# Reading the interface between a minibinder and a Morganellaceae phage protein

The surface this binder covers, on a phage protein from Morganellaceae, is a patchwork of helices and loops in which aspartates lie among tryptophans, prolines and other nonpolar side chains. The binder is a helical miniprotein of 80 residues.

Target sequence: MINNSFHLTQIIASVWGDPSDITDAIWQAGYRKPERGEKEIAALTIDIMEGVPDIVPYNLRPKNLDDILSWELNDIIFDATWSDKVTPAGVAKIILENGYQKGGE

Starting binder sequence: SKNKIIKQILKFRDQGLGTDNPFIVKKILKDMVEYLEDNGVVITKKIEKFVKRLILLLFKGEKKSFSKLMYRVIEEVNAQ

Modelled complex:
């Protein structure tokens, strides 16, 4: 899977719309950011939970490491799709620039 | 004045509650952020995070939580 840019673009285009749908499709396709250290994860968890006040229902709150990591991806995709002029290929490029790769950890 | 800004935030809330279209919700929240900036409100990291959650809440059908979170945005504006 050397050409991740092409495959990511196809996935994103197939579910183009809500950032959470894009996130789920990419996550289910196996894209992950590798080499996550304990201190990095702790800092990420604090940062994400600052944006999850108690008014967010329990069923939508992150409950484990995978939830935290997928919320990180969702935040990246939200930022990447904030402009209406962005394309699926542009979002794919941003995801790859953030270090996501398929089959890696 | 802050009272005018708060009234406008509540209008953006009502617009968001009135639609299920994700592109329209995004436009409403972009318009809100632009309005706040145009009226001298600093868009802090906390406000940015709340905007991301407003979209999530509405798309998950959590209209009460969406409305409550808009009041947290108002609190942040008032704190400036």
């Amino acid at each position: 899977m050397i050409n991740n840019s092409f495959h990511l673009t196809q996935i994103i285009a197939s579910v183009w719309g809500d950032p959470s749908d894009i996130t789920d499709a990419i996550w289910q396709a196996g894209y992950r950011k590798p080499e996550r250290g304990e201190k990095e994860i702790a800092a990420l968890t604090i940062d994400i939970m600052e944006g999850v006040p108690d008014i967010v229902p329990y069923n939508l709150r992150p409950k484990n490491l995978d939830d935290i990591l997928s919320w990180e991806l969702n935040d990246i995709i939200f930022d990447a799709t904030w402009s209406d002029k962005v394309t699926p290929a542009g979002v794919a490029k941003i995801i790859l620039e953030n270090g996501y790769q398929k089959g890696g950890e | 004045s802050k009272n005018k800004i708060i009234k406008q935030i509540l209008k953006f809330r009502d617009q968001g509650l009135g639609t299920d279209n994700p592109f329209i919700v995004k436009k409403i929240l972009k318009d809100m952020v632009e309005y706040l900036e145009d009226n001298g409100v600093v868009i802090t990291k906390k406000i940015e995070k709340f905007v991301k959650r407003l979209i999530l809440l509405l798309f998950k059908g959590e209209k009460k939580s969406f409305s409550k979170l808009m009041y947290r945005v108002i609190e942040e504006v008032n704190a400036q």

All the structures and binding outcomes here are computer predictions, and none is an experimental measurement. Each candidate makes one edit to the incumbent, meaning the best design so far, and is compared with it.

## Along binder helix 3

The first candidate carries I55F, which replaces an isoleucine in the binder's third helix with an aromatic residue. The starting design cannot be placed reliably on the target, so the isoleucine has no contacts to report. Predicted binding is about the same, and the start remains the incumbent. The phenylalanine does settle against target P19 and F78, but reaching this nonpolar pair brings no clear advantage here.

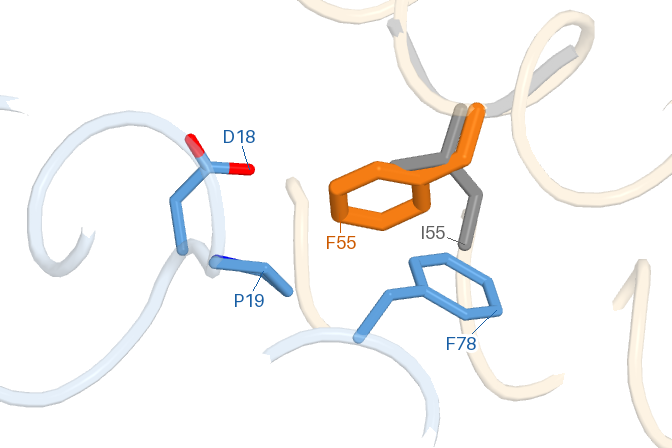
Binder edit I55F, with the old side chain in gray, the new one in orange, and target D18, P19 and F78 in blue. Here and below, any dashes link polar atoms that lie close in one sampled model; the text counts only contacts that most of the models share.

K52F puts a phenylalanine one turn earlier, in place of a lysine whose partners are likewise undefined. The edit is predicted to weaken binding and is dropped. This candidate has no dependable placement either, so contacts cannot explain the result, although giving up a positive charge near an acidic surface may contribute.

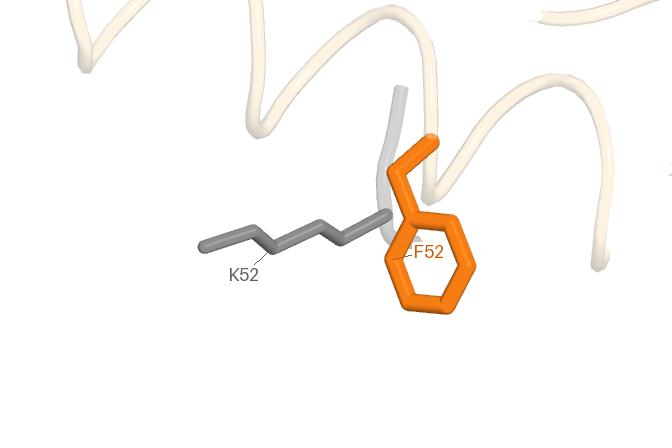
Binder edit K52F, with the old binder superimposed on the new pose and no target residue near enough to draw.

F59Q exchanges a ring farther along the helix, also without assignable contacts, for a polar amide. Predicted affinity falls, so F59 stays. The binding arrangement remains uncertain and offers no structural reason.

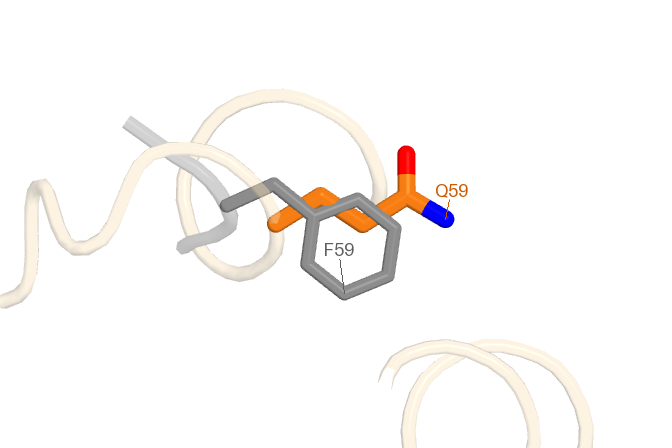
Binder edit F59Q, with the old binder overlaid on the new pose and no target residue within drawing range.

## Position 30 in binder helix 2

K30R keeps a positive charge but changes the group that carries it. As elsewhere in the starting design, what the lysine touches is unresolved. The edit is expected to enhance affinity, and this candidate becomes the incumbent. The arginine lies against target W82, donates a hydrogen bond to its backbone and forms a salt bridge with target D84. Its flat guanidinium group plausibly suits a tryptophan neighbor better than the compact charged tip of lysine does.

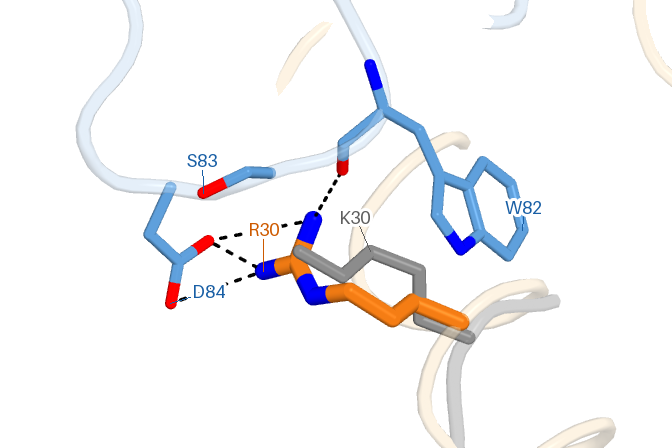
Binder edit K30R beside target W82, S83 and D84.

## Helix 3 opposite target W71 and D18

Binder R53 hydrogen-bonds to the backbone of target G51, touches target W71 and pairs with target D75. R53I replaces it with a short, branched hydrocarbon. Predicted binding is stronger, and the edit is carried forward. The isoleucine meets target P53, while binder K49 loses its contact with target G51. A nonpolar group may suit this spot because polar interactions do not always repay the cost of stripping water from a charge.

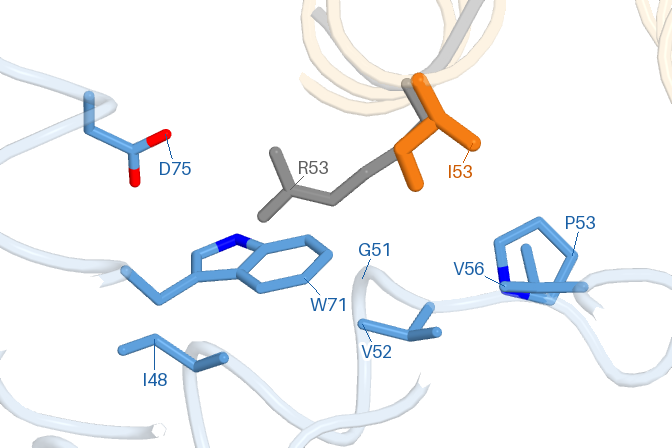
Binder edit R53I among target residues including G51, P53, W71 and D75.

Binder F59 rests against target D18 in the incumbent, and F59M turns it into methionine. Predicted affinity rises sharply, making this the new incumbent. The methionine touches the same aspartate, so the contacts alone do not explain so large a gain. Perhaps a slender, flexible chain fits beside the target loop more easily than a rigid ring. Glutamine is flexible too, but it ends in a polar amide and was tried before the binder had a settled placement.

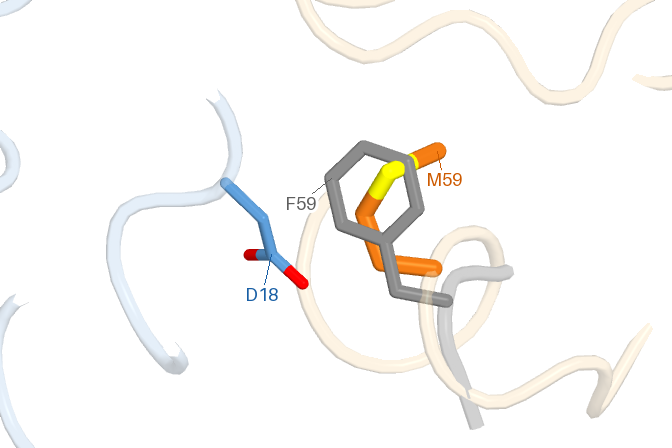
Binder edit F59M next to target D18.

## Binder helices 2 and 1

K26R alters a helix 2 lysine that contacts target W82 and hydrogen-bonds to the backbone of target T81. Predicted binding is essentially unchanged, so the lysine stays. Arginine preserves both interactions, leans on T81 and adds a hydrogen bond to the backbone of target G17. That extra bond may simply replace one that water already supplies.

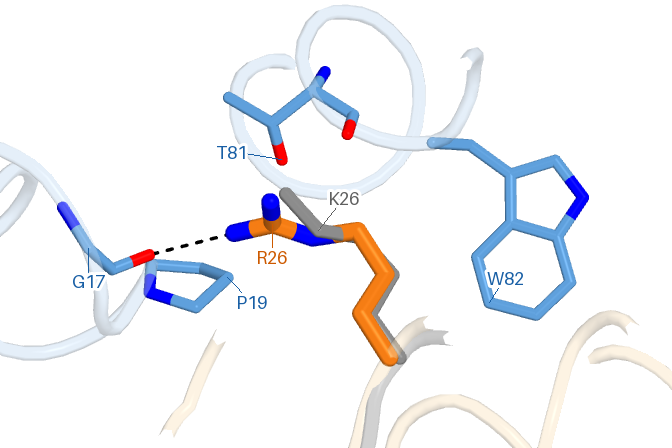
Binder edit K26R with target G17, P19, T81 and W82.

I6A trims a helix 1 isoleucine that makes no consistent contact with the target. Expected affinity holds level, and the edit is not kept. The alanine finds no regular partner either, as fits a position outside the interface.

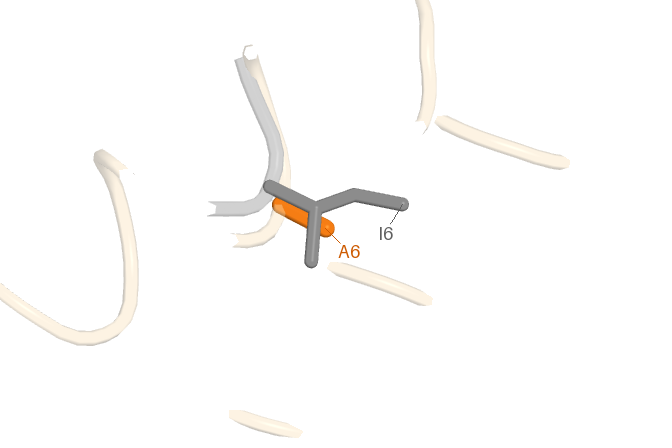
Binder edit I6A, with no target residue close enough to show.

## Helices 3 and 4 opposite target P19, F78 and P57

Binder I55 now touches target F78, and I55M gives it a longer, unbranched side chain. The edit is predicted to strengthen binding and joins the incumbent. Methionine keeps the F78 contact and also reaches target P19, although binder I53 loses touch with target P53. Spanning both nonpolar residues probably helps. Phenylalanine reached the same pair in the starting design without a gain, so shape or the surrounding edits seem to matter too.

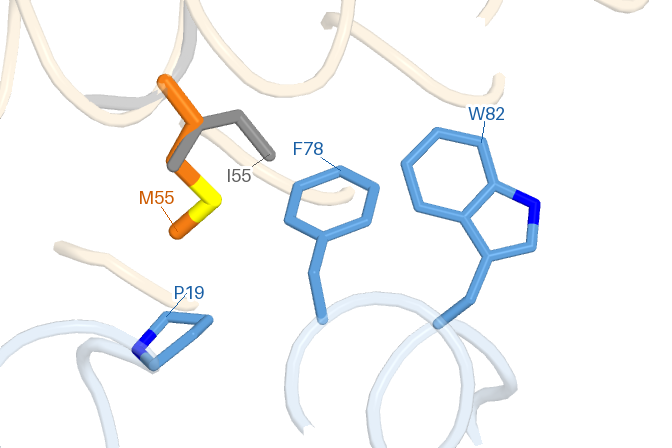
Binder edit I55M with target P19, F78 and W82.

At the end of helix 3, binder K60 lies against target L60, and K60A removes its charge and most of its length. There is no appreciable change in predicted binding, and the incumbent stands. Alanine still touches the leucine, suggesting that the base of the side chain is enough for this contact.

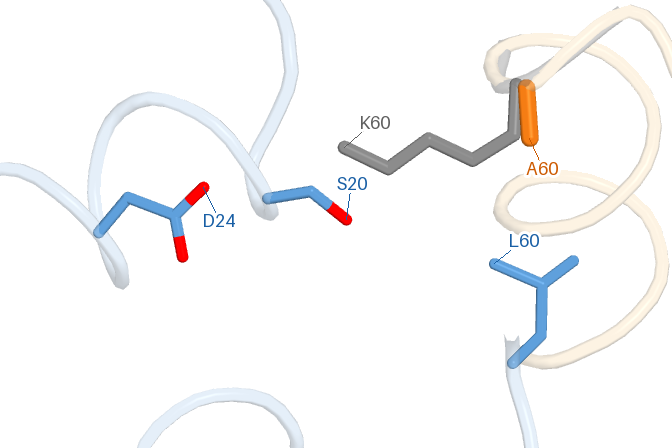
Binder edit K60A near target S20, D24 and L60.

In helix 4, binder S65 contacts target P57 and hydrogen-bonds to the backbone of the target's own I55. S65A deletes its hydroxyl. Predicted affinity stays about where it was, and serine is retained. Alanine keeps the proline contact but loses the hydrogen bond, which apparently contributes little on balance.

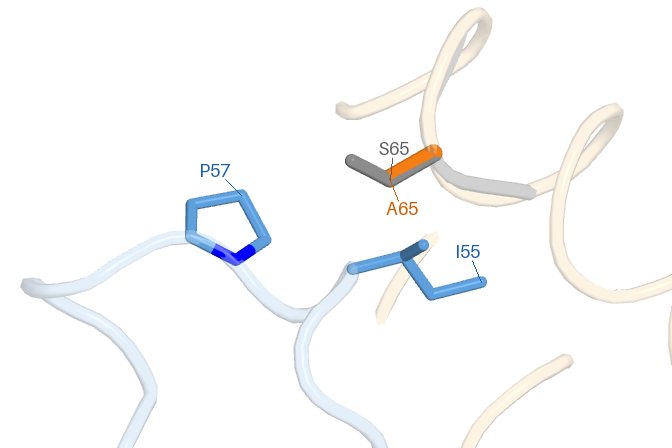
Binder edit S65A alongside target I55 and P57.

M55Y puts a tyrosine where the binder's methionine spans target P19 and F78. This is expected to reduce affinity, so methionine remains. Tyrosine touches the same residues, which points to the quality of the fit. A rigid ring may adapt less well than methionine, and the hydroxyl may be awkward in nonpolar surroundings. That reading also agrees with phenylalanine's lack of benefit.

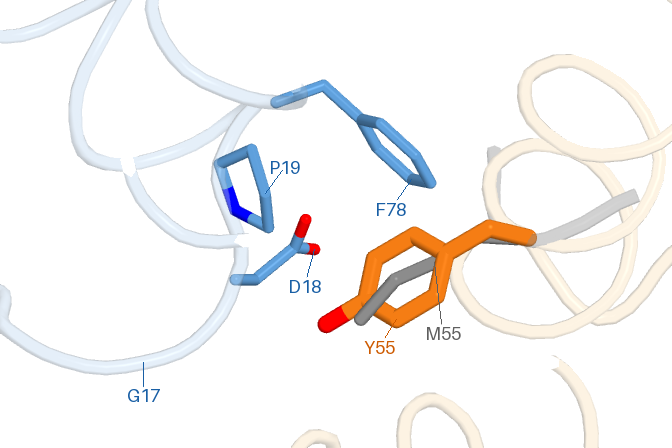
Binder edit M55Y with target G17, D18, P19 and F78.

## Around the target's W16 to D18 loop

M59K introduces a positive charge where the binder's methionine meets target D18. Predicted binding is comparable, and the incumbent keeps M59. Lysine maintains that contact and adds a salt bridge to target D21. Methionine and lysine both offer a long, flexible, largely nonpolar stalk, which phenylalanine lacks and which is shorter in glutamine. That shared feature may count for more than charge.

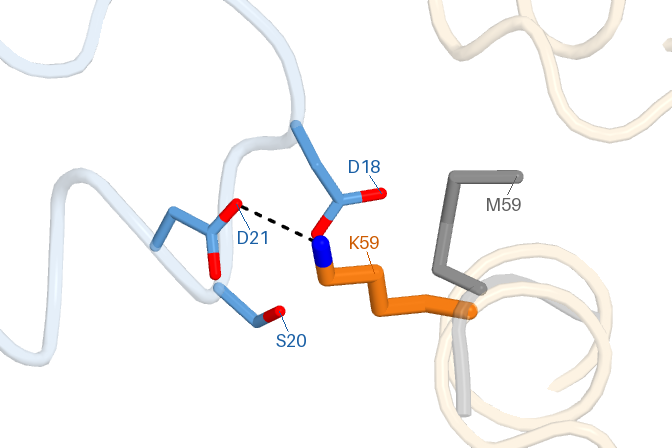
Binder edit M59K near target D18, S20 and D21.

Binder F23, in helix 2, sits against target W16 and G17. F23L makes it smaller while keeping it hydrophobic. The edit has little effect on predicted affinity and is set aside. Leucine only grazes those two residues, so close aromatic contact here appears dispensable.

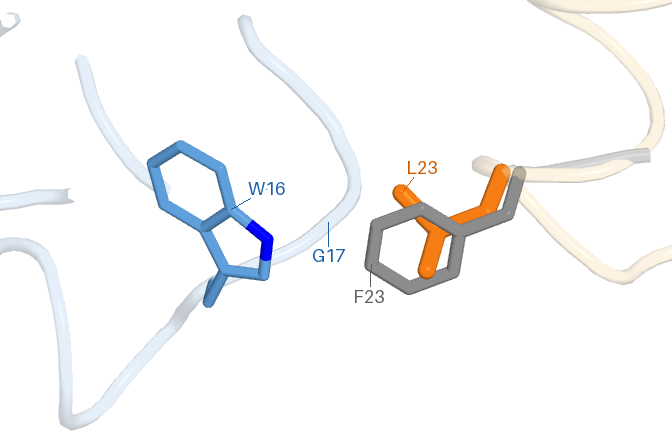
Binder edit F23L opposite target W16 and G17.

## Helix 2 between target D84 and G17

R30D reverses the charge of the binder arginine that contacts target W82, bonds to its backbone and pairs with target D84. Predicted binding is weaker, and arginine stays. The aspartate still touches W82, but it loses the hydrogen bond and salt bridge and puts a negative charge close to D84, making repulsion a likely cause. Elsewhere, binder K26 gains a hydrogen bond to the W82 backbone and binder I53 regains target P53, without making up the difference.

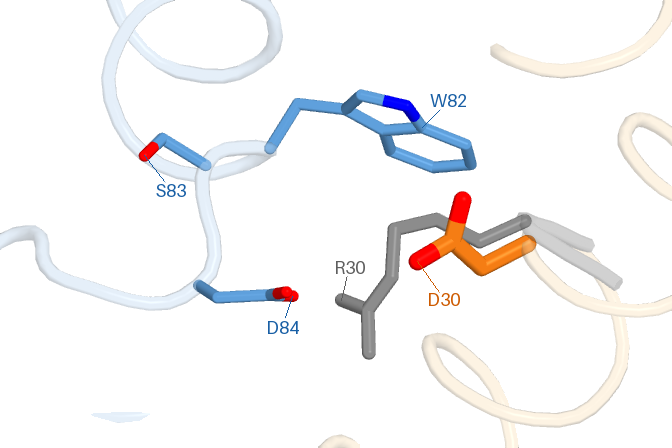
Binder edit R30D with target W82, S83 and D84.

R30M replaces the same arginine, with its links to target W82 and D84, by an uncharged chain. Expected affinity is much the same, leaving the incumbent in place. Methionine lies along target W82 and S83 with neither the salt bridge nor the hydrogen bond. Taken together, the variants suggest that position 30 needs a good fit against W82 without repelling D84. Positive charge alone seems neither sufficient, given lysine, nor necessary, given methionine.

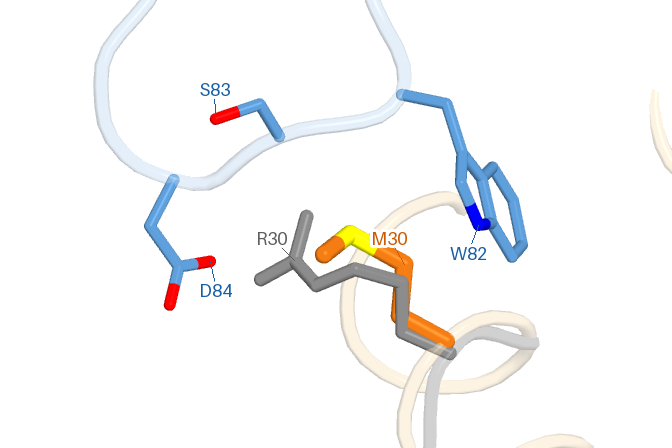
Binder edit R30M with target W82, S83 and D84.

Binder P22 nestles against target G17 and D18 near the start of helix 2, and P22Q swaps its ring for a flexible polar chain. Predicted affinity falls, so proline is kept. Glutamine retains both contacts and adds a hydrogen bond to the G17 backbone, but neighboring binder F23 comes away from target W16 and G17. Since F23L loosened those contacts at no clear cost, their loss may be only part of the explanation. Proline's rigidity may help position this whole end of the helix.

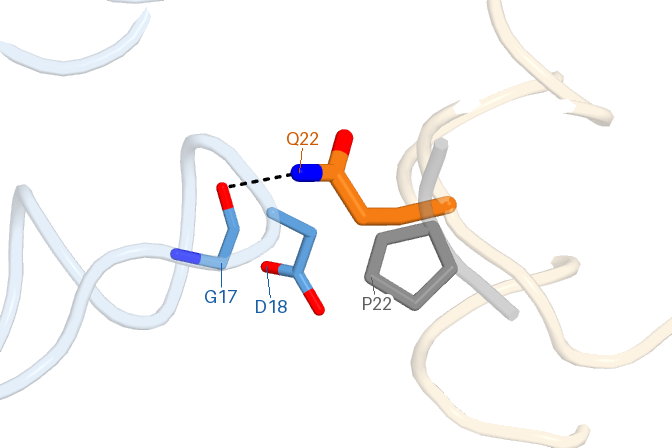
Binder edit P22Q beside target G17 and D18.

## The interface as a whole

The best design of the series combines K30R, R53I, I55M and F59M. Its predicted binding is far stronger than that of the start, and its interface is modelled with confidence.

Final binder sequence: SKNKIIKQILKFRDQGLGTDNPFIVKKILRDMVEYLEDNGVVITKKIEKFVKILMLLLMKGEKKSFSKLMYRVIEEVNAQ

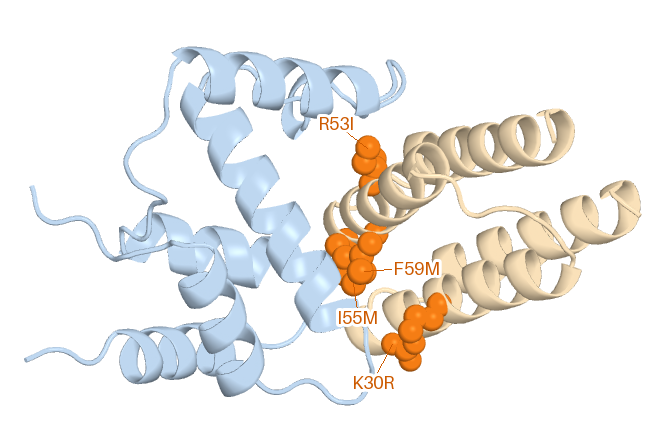
The final complex, with the target in pale blue, the binder in pale orange and the side chains that differ from the start as orange spheres.

The predictions favor a binder that covers the target's exposed nonpolar groups and sets positive charges near its aspartates. Binder K26, L29, R30 and V51 gather around target W82, binder I53 and L56 meet target W71 in the final model, and binder F50 covers target P53. Helix 4 lies over target I55 and P57. Binder K49, K52 and R72 pair with target D47, D79 and D54, respectively, though the value of those salt bridges is not isolated here.

On helix 2, the preferred residues are proline at 22 and arginine or methionine at 30. On helix 3, they are a nonpolar isoleucine at 53, a flexible methionine at 55 to span target P19 and F78, and a long, unbranched methionine or lysine at 59 beside target D18, where F59M gives the largest predicted gain. Binder positions 6, 23, 26, 60 and 65 tolerate the one substitution tried at each.

The predictions argue against a negative charge at binder position 30, glutamine at 22, tyrosine at 55 and phenylalanine at 59. With less structural support, they also disfavor phenylalanine at 52 and glutamine at 59. On this surface they tend to reward a side chain whose shape fits more than one that merely adds a hydrogen bond or salt bridge.